# Substitutions in a minibinder against a GntR family transcriptional regulator

Target sequence: MLFRVDPASSVPLGDQIAACVRGALADGSAEPGERLPAARELADSLGVNVHTVLRGYQRLREEGLIELRRGRGAVIVPGVAAPDRARLVSRLREAAAEARELGLTEAEFLELARTSLS

Starting binder, 66 residues: MRVAIFATFFDPKTGINWVRPSPQMEVTEKEKQMYKRYAAKEQKRLQRLVPKGWIVTVQVAEIHHQ

The binder's second strand pairs with the target's N-terminal strand through backbone hydrogen bonds, binder N17 to target V5 and binder V19 to target F3. Other binder residues rest against the target's R35 to A38 loop, the helix carrying E41, S45 and L46, and the loop at G71.

All structures and binding outcomes here are computed predictions, and none comes from an experiment. Each round alters the working design, meaning the best binder so far.

## Round 1: P21E

Does the P21E substitution tend to improve or spoil predicted binding?

Result: It spoils it badly. Binder P21, in the second strand, nestles against target F3 and P37, whereas the variant cannot be placed reliably on the target. A charged carboxylate probably suits this nonpolar patch poorly, and P21 stays.

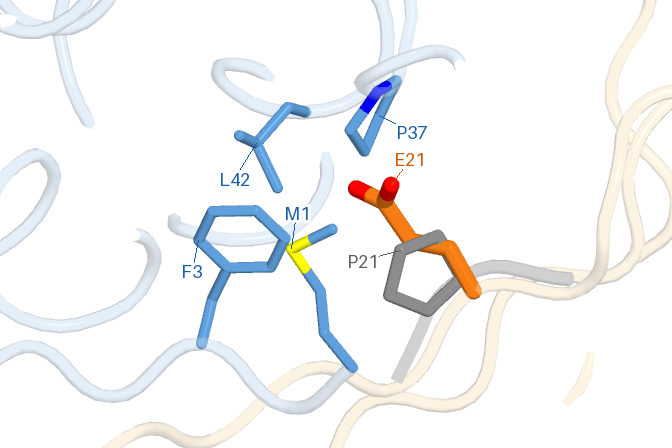
P21E overlaid on the earlier pose near target F3, P37 and L42, with the old side chain gray, the new one orange and target residues blue. Only one of the repeated predictions is pictured each time, with dashes for its possible hydrogen bonds; a bond that most other predictions lack is treated as absent in the text.

## Round 2: F6R

Does predicted binding rise after F6R?

Result: No, it falls steeply. Binder F6, in the first strand, lies against target P37, E41 and S45, and arginine leaves the binding arrangement uncertain. A possible attraction to target E41 seems a poor trade for the aromatic ring, so F6 remains.

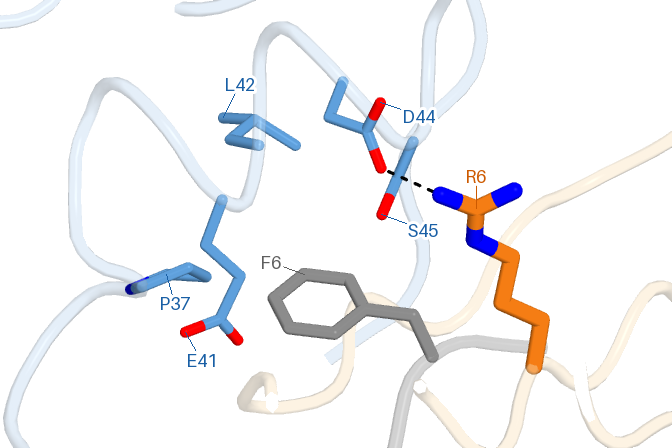
F6R beside target P37, E41 and S45.

## Round 3: A4Q

Relative to the working design, would A4Q be expected to raise or lower binding?

Result: Raise it, most likely. Binder A4, in the first strand, has no consistent contact, while glutamine reaches target P37. That added packing may outweigh the loss of binder I63's contact with target A38. A4Q joins the working design.

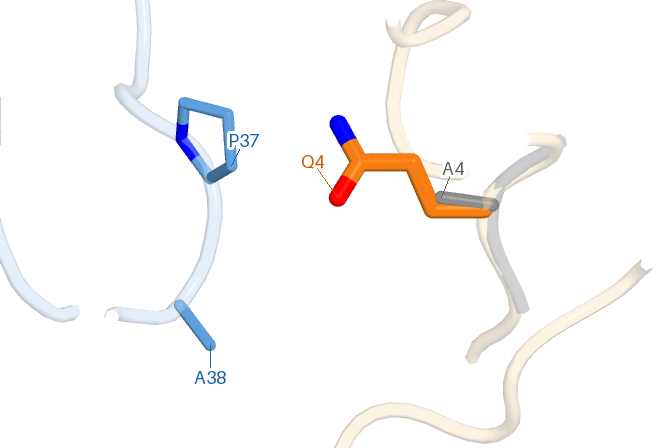
A4Q beside target P37 and A38.

## Round 4: Q4I

Does Q4I weaken or strengthen modelled binding?

Result: It weakens it greatly. Glutamine's contact with target P37 gives way to a complex that cannot be modelled with confidence. Isoleucine branches near the backbone and lacks a polar tip, and either feature could be responsible. Binder Q4 is kept.

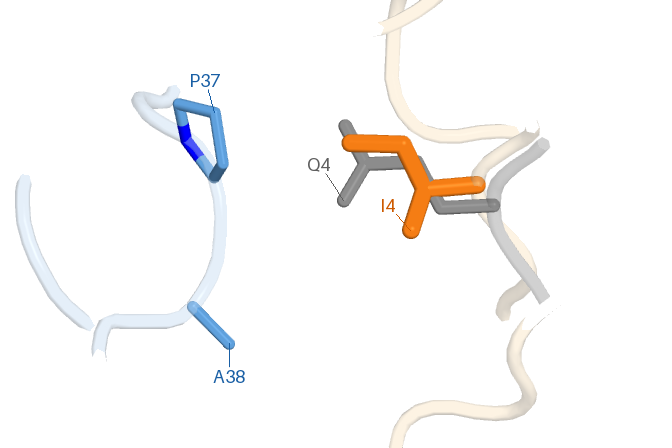
Q4I beside target P37 and A38.

## Round 5: R20S and Q59S

Do R20S and Q59S together tend to improve or spoil predicted binding?

Result: They spoil it severely. Binder R20, in the second strand, only grazes target M1 and L2, and binder Q59, in the fourth, has no stable partner, yet the variant finds no dependable placement. These sparse contacts do not explain the loss, and neither substitution can be blamed alone. Both are dropped.

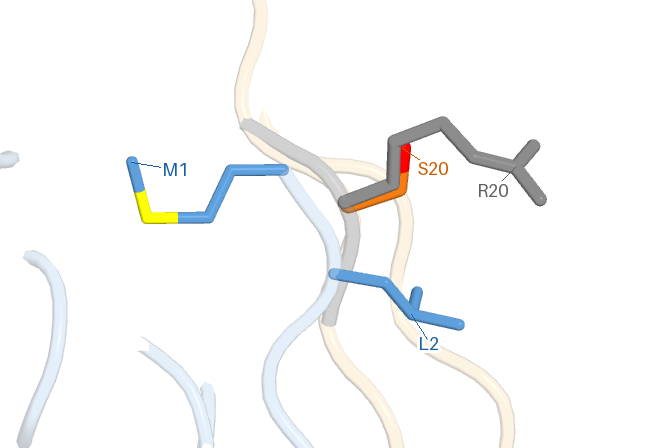
R20S overlaid on the earlier pose near target M1 and L2.

## Round 6: Q59R

Does computed binding rise after Q59R?

Result: Yes, it rises. Where glutamine makes no lasting contact, arginine forms a salt bridge with target E41 and hydrogen bonds to that residue's backbone and to target S45. Binder A61 and I63 also regain contact with target E41 and A38, respectively. Reaching the helix plausibly steadies this side of the interface, and Q59R is carried forward.

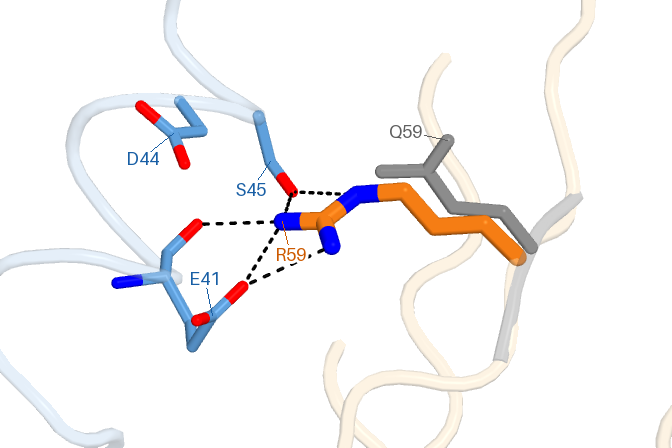
Q59R beside target E41, D44 and S45.

## Round 7: H65Y

Would H65Y be expected to raise or lower binding relative to the working design?

Result: Neither; binding likely stays about level. Binder H65, in a loop, rests on target G71 and R72. Tyrosine adds target R35 and G73, while binder I63 loses target A38. The wider footprint brings no clear benefit, so H65 stays.

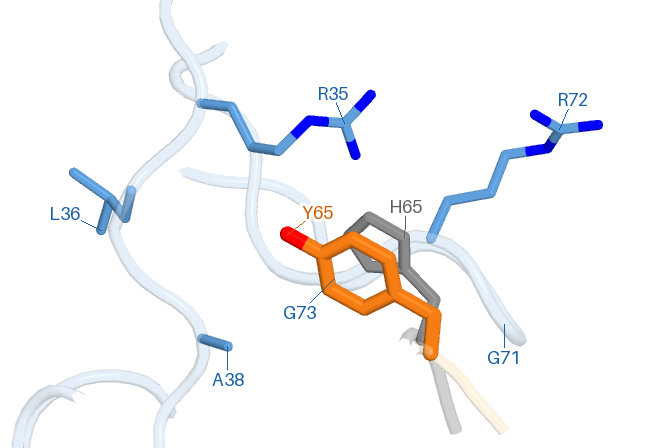
H65Y among target R35, G71, R72 and G73.

## Round 8: E62K

Does E62K weaken or strengthen predicted binding?

Result: Neither; it holds steady. Glutamate and lysine alike only brush target E41 from the binder's fourth strand, which may be why reversing the charge matters little. Binder I63 loses contact with target E41, and the substitution is not adopted.

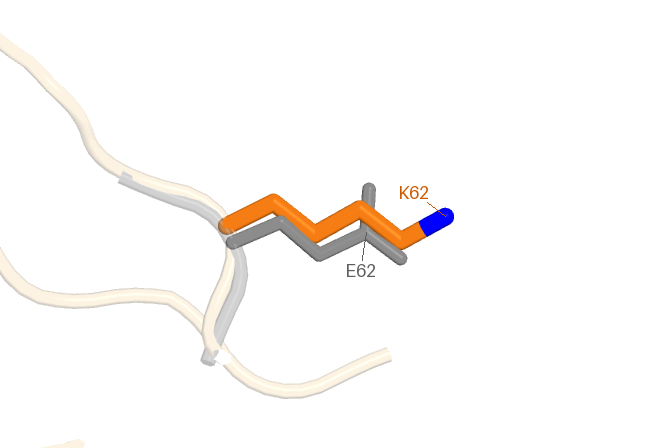
E62K, with no target residue near enough to be drawn.

## Round 9: G15W

Does G15W tend to improve or spoil modelled binding?

Result: It tends to spoil it. Binder G15, in the second strand, skims target V5 and P7, and tryptophan settles against P7. Binder Q24 gains a hydrogen bond to the backbone of target L36, while binder I63 loses target E41. Glycine may allow a backbone shape that a bulky residue strains, and it is retained.

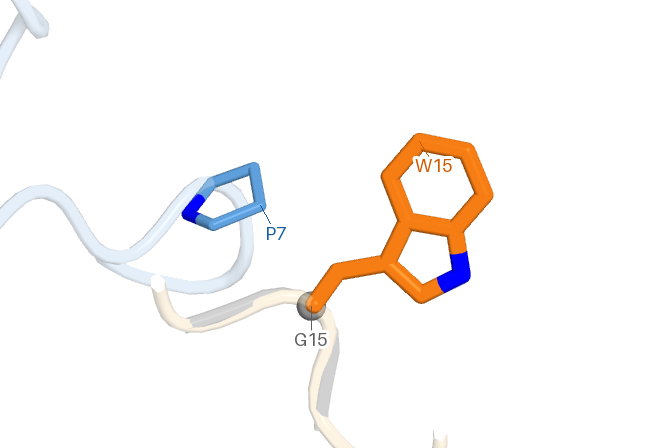
G15W beside target P7.

## Round 10: R59Y

Does predicted binding rise after R59Y?

Result: No, it stays roughly flat. Tyrosine gives up arginine's salt bridge and hydrogen bonds and only grazes target E41, D44 and S45. Binder T8 gains contact with target S45, while binder I63 loses target A38. The salt bridge thus appears dispensable when another large side chain takes this position. R59 remains.

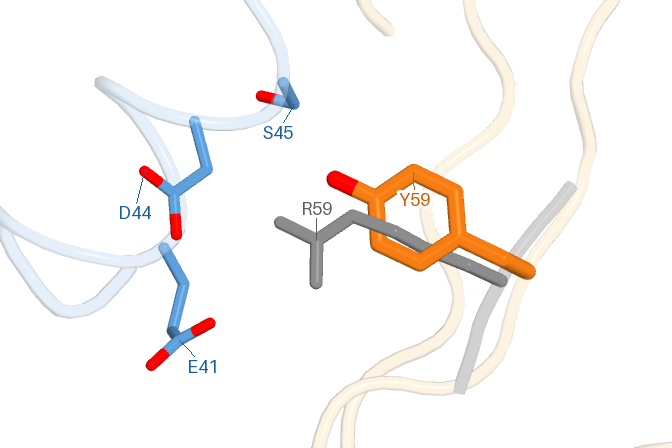
R59Y beside target E41, D44 and S45.

## Round 11: I16K

Compared with the working design, would I16K be expected to raise or lower binding?

Result: Lower it, and by a wide margin. Binder I16, in the second strand, lies across target R4 and D6, but lysine keeps only D6. Lost nonpolar packing and repulsion from target R4 are both plausible causes. I16 is kept.

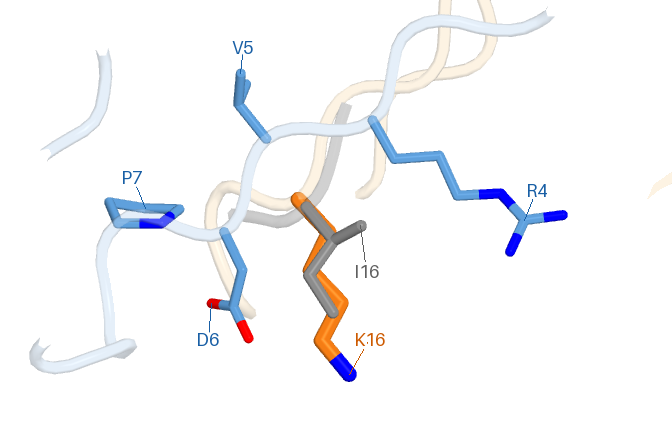
I16K beside target R4, V5, D6 and P7.

## Round 12: Q4M

Does Q4M weaken or strengthen computed binding?

Result: It weakens it. Methionine meets target P37 just as glutamine does, so the contacts do not explain the difference. With isoleucine also faring poorly, the polar amide may matter. Binder Q4 stays.

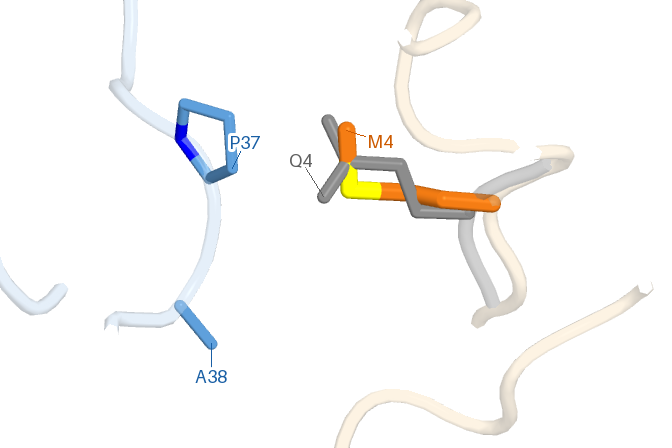
Q4M beside target P37 and A38.

## Round 13: H65S

Does H65S tend to improve or spoil predicted binding?

Result: It seems to do neither. Histidine's packing against target G71 and R72 shrinks to a light touch on G71, and binder I63 loses target E41. This loop position appears to tolerate both small and large side chains. The working design keeps H65.

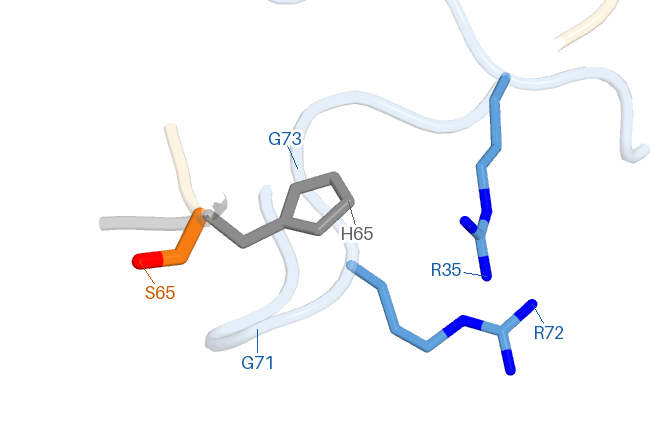
H65S near target R35, G71, R72 and G73.

## Round 14: N17T and W18Y

Does modelled binding rise after N17T and W18Y together?

Result: Yes, it rises. In the binder's second strand, T17 keeps the backbone hydrogen bond to target V5 and the packing against L46, but loses asparagine's hydrogen bonds to the backbone of target S45 and L46. Binder Y18 covers target L2 and R4, as tryptophan does. Threonine's preference for strands might help, but neither substitution can be credited alone. Both enter the working design.

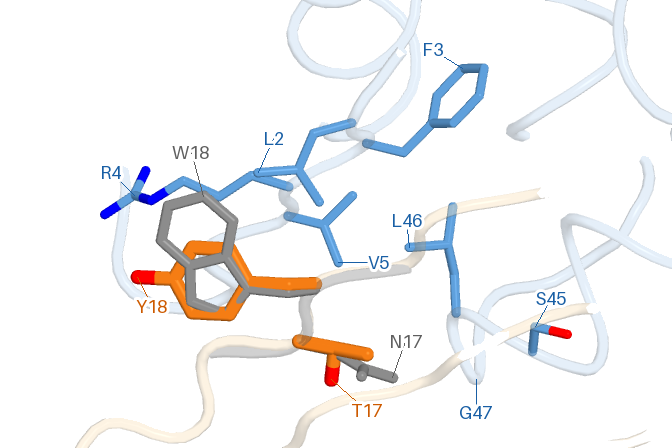
N17T and W18Y near target L2, R4, V5, S45 and L46.

## Round 15: F6Y and T17I

Would F6Y with T17I be expected to raise or lower binding?

Result: Lower it, most likely. Binder Y6 still meets target P37 and E41, and binder I17 preserves the backbone bond to target V5 and the contact with L46. The unchanged contacts leave the decline unexplained, and either the added hydroxyl or the bulkier isoleucine could be responsible. Neither is kept.

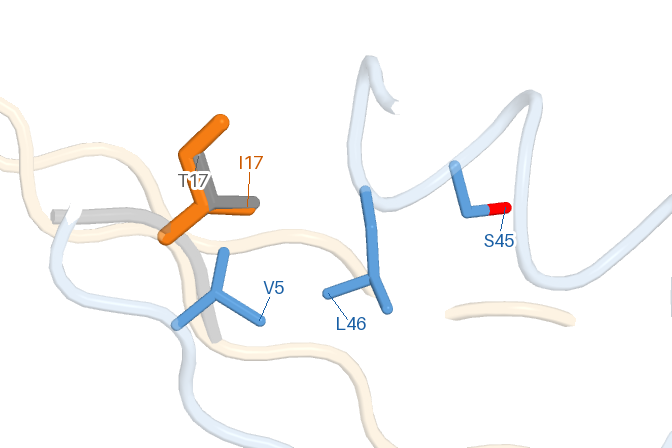
T17I beside target V5, S45 and L46.

## Round 16: Q24E and R59K

Do Q24E and R59K together weaken or strengthen predicted binding?

Result: Neither; it is about steady. Binder Q24, in a loop, leans on target R35 and hydrogen bonds to the backbone of target L36, whereas glutamate hardly reaches either. Lysine trades arginine's bonds to target E41 and S45 for a salt bridge with target D44. The two effects may be small or may cancel, and the working design is unchanged.

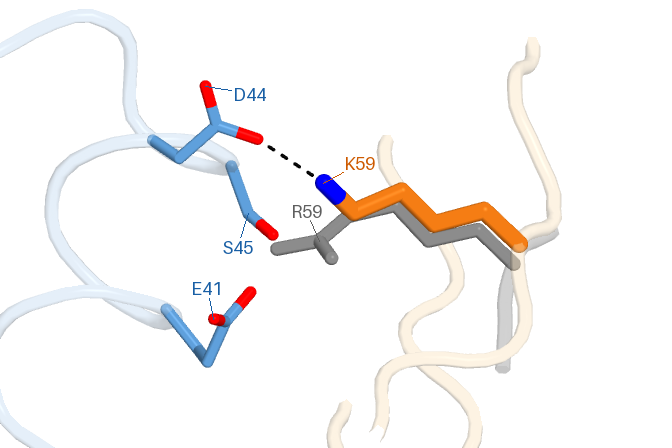
R59K beside target E41, D44 and S45.

## Round 17: T17D

Does T17D tend to improve or spoil computed binding?

Result: It spoils it badly. Aspartate retains threonine's backbone bond to target V5 and its contact with L46, so the contacts alone give no reason. Aspartate generally suits strands poorly, and its charge may be costly beside leucine. Binder T17 stays.

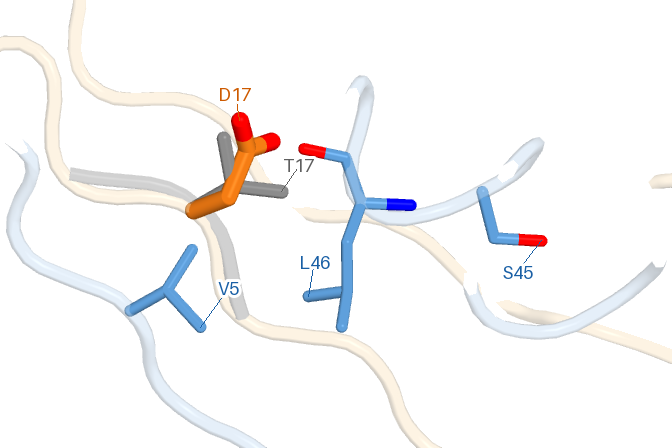
T17D beside target V5, S45 and L46.

## The resulting design

The best design overall comes from round 14. It carries A4Q, N17T, W18Y and Q59R, has a confidently modelled interface, and is predicted to bind far better than the start.

Final sequence: MRVQIFATFFDPKTGITYVRPSPQMEVTEKEKQMYKRYAAKEQKRLQRLVPKGWIVTVRVAEIHHQ

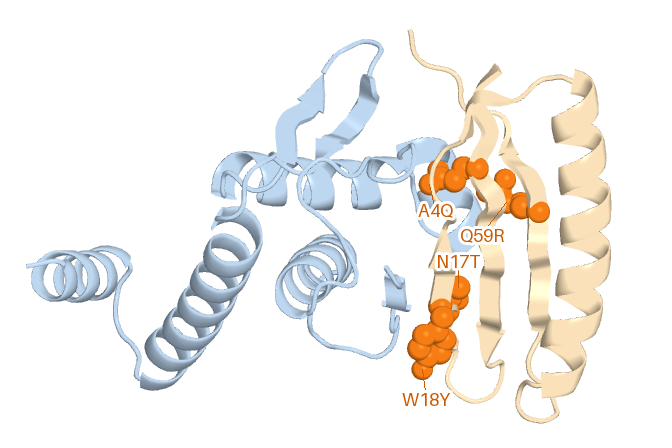
The whole final complex, with the target pale blue, the binder pale orange and side chains that differ from the start as orange spheres.

## What this target wants from a binder

The predictions favor a binder strand paired with target V5 and F3 through positions 17 and 19, and lined with uncharged side chains. These include I16 against target R4 and D6, the T17 and Y18 combination, V19 against the target helix, and P21 against target F3 and P37.

Around target P37, they favor phenylalanine at binder position 6 and glutamine, over alanine, isoleucine or methionine, at position 4. Position 59 appears to need a side chain long enough to reach the target helix: arginine serves, and tyrosine, or lysine alongside Q24E, does about as well. Binder positions 62 and 65 tolerate the changes tried.

The predictions disfavor the charges tried at binder positions 6, 16, 17 and 21, tryptophan in place of G15, and the pairs R20S with Q59S and F6Y with T17I.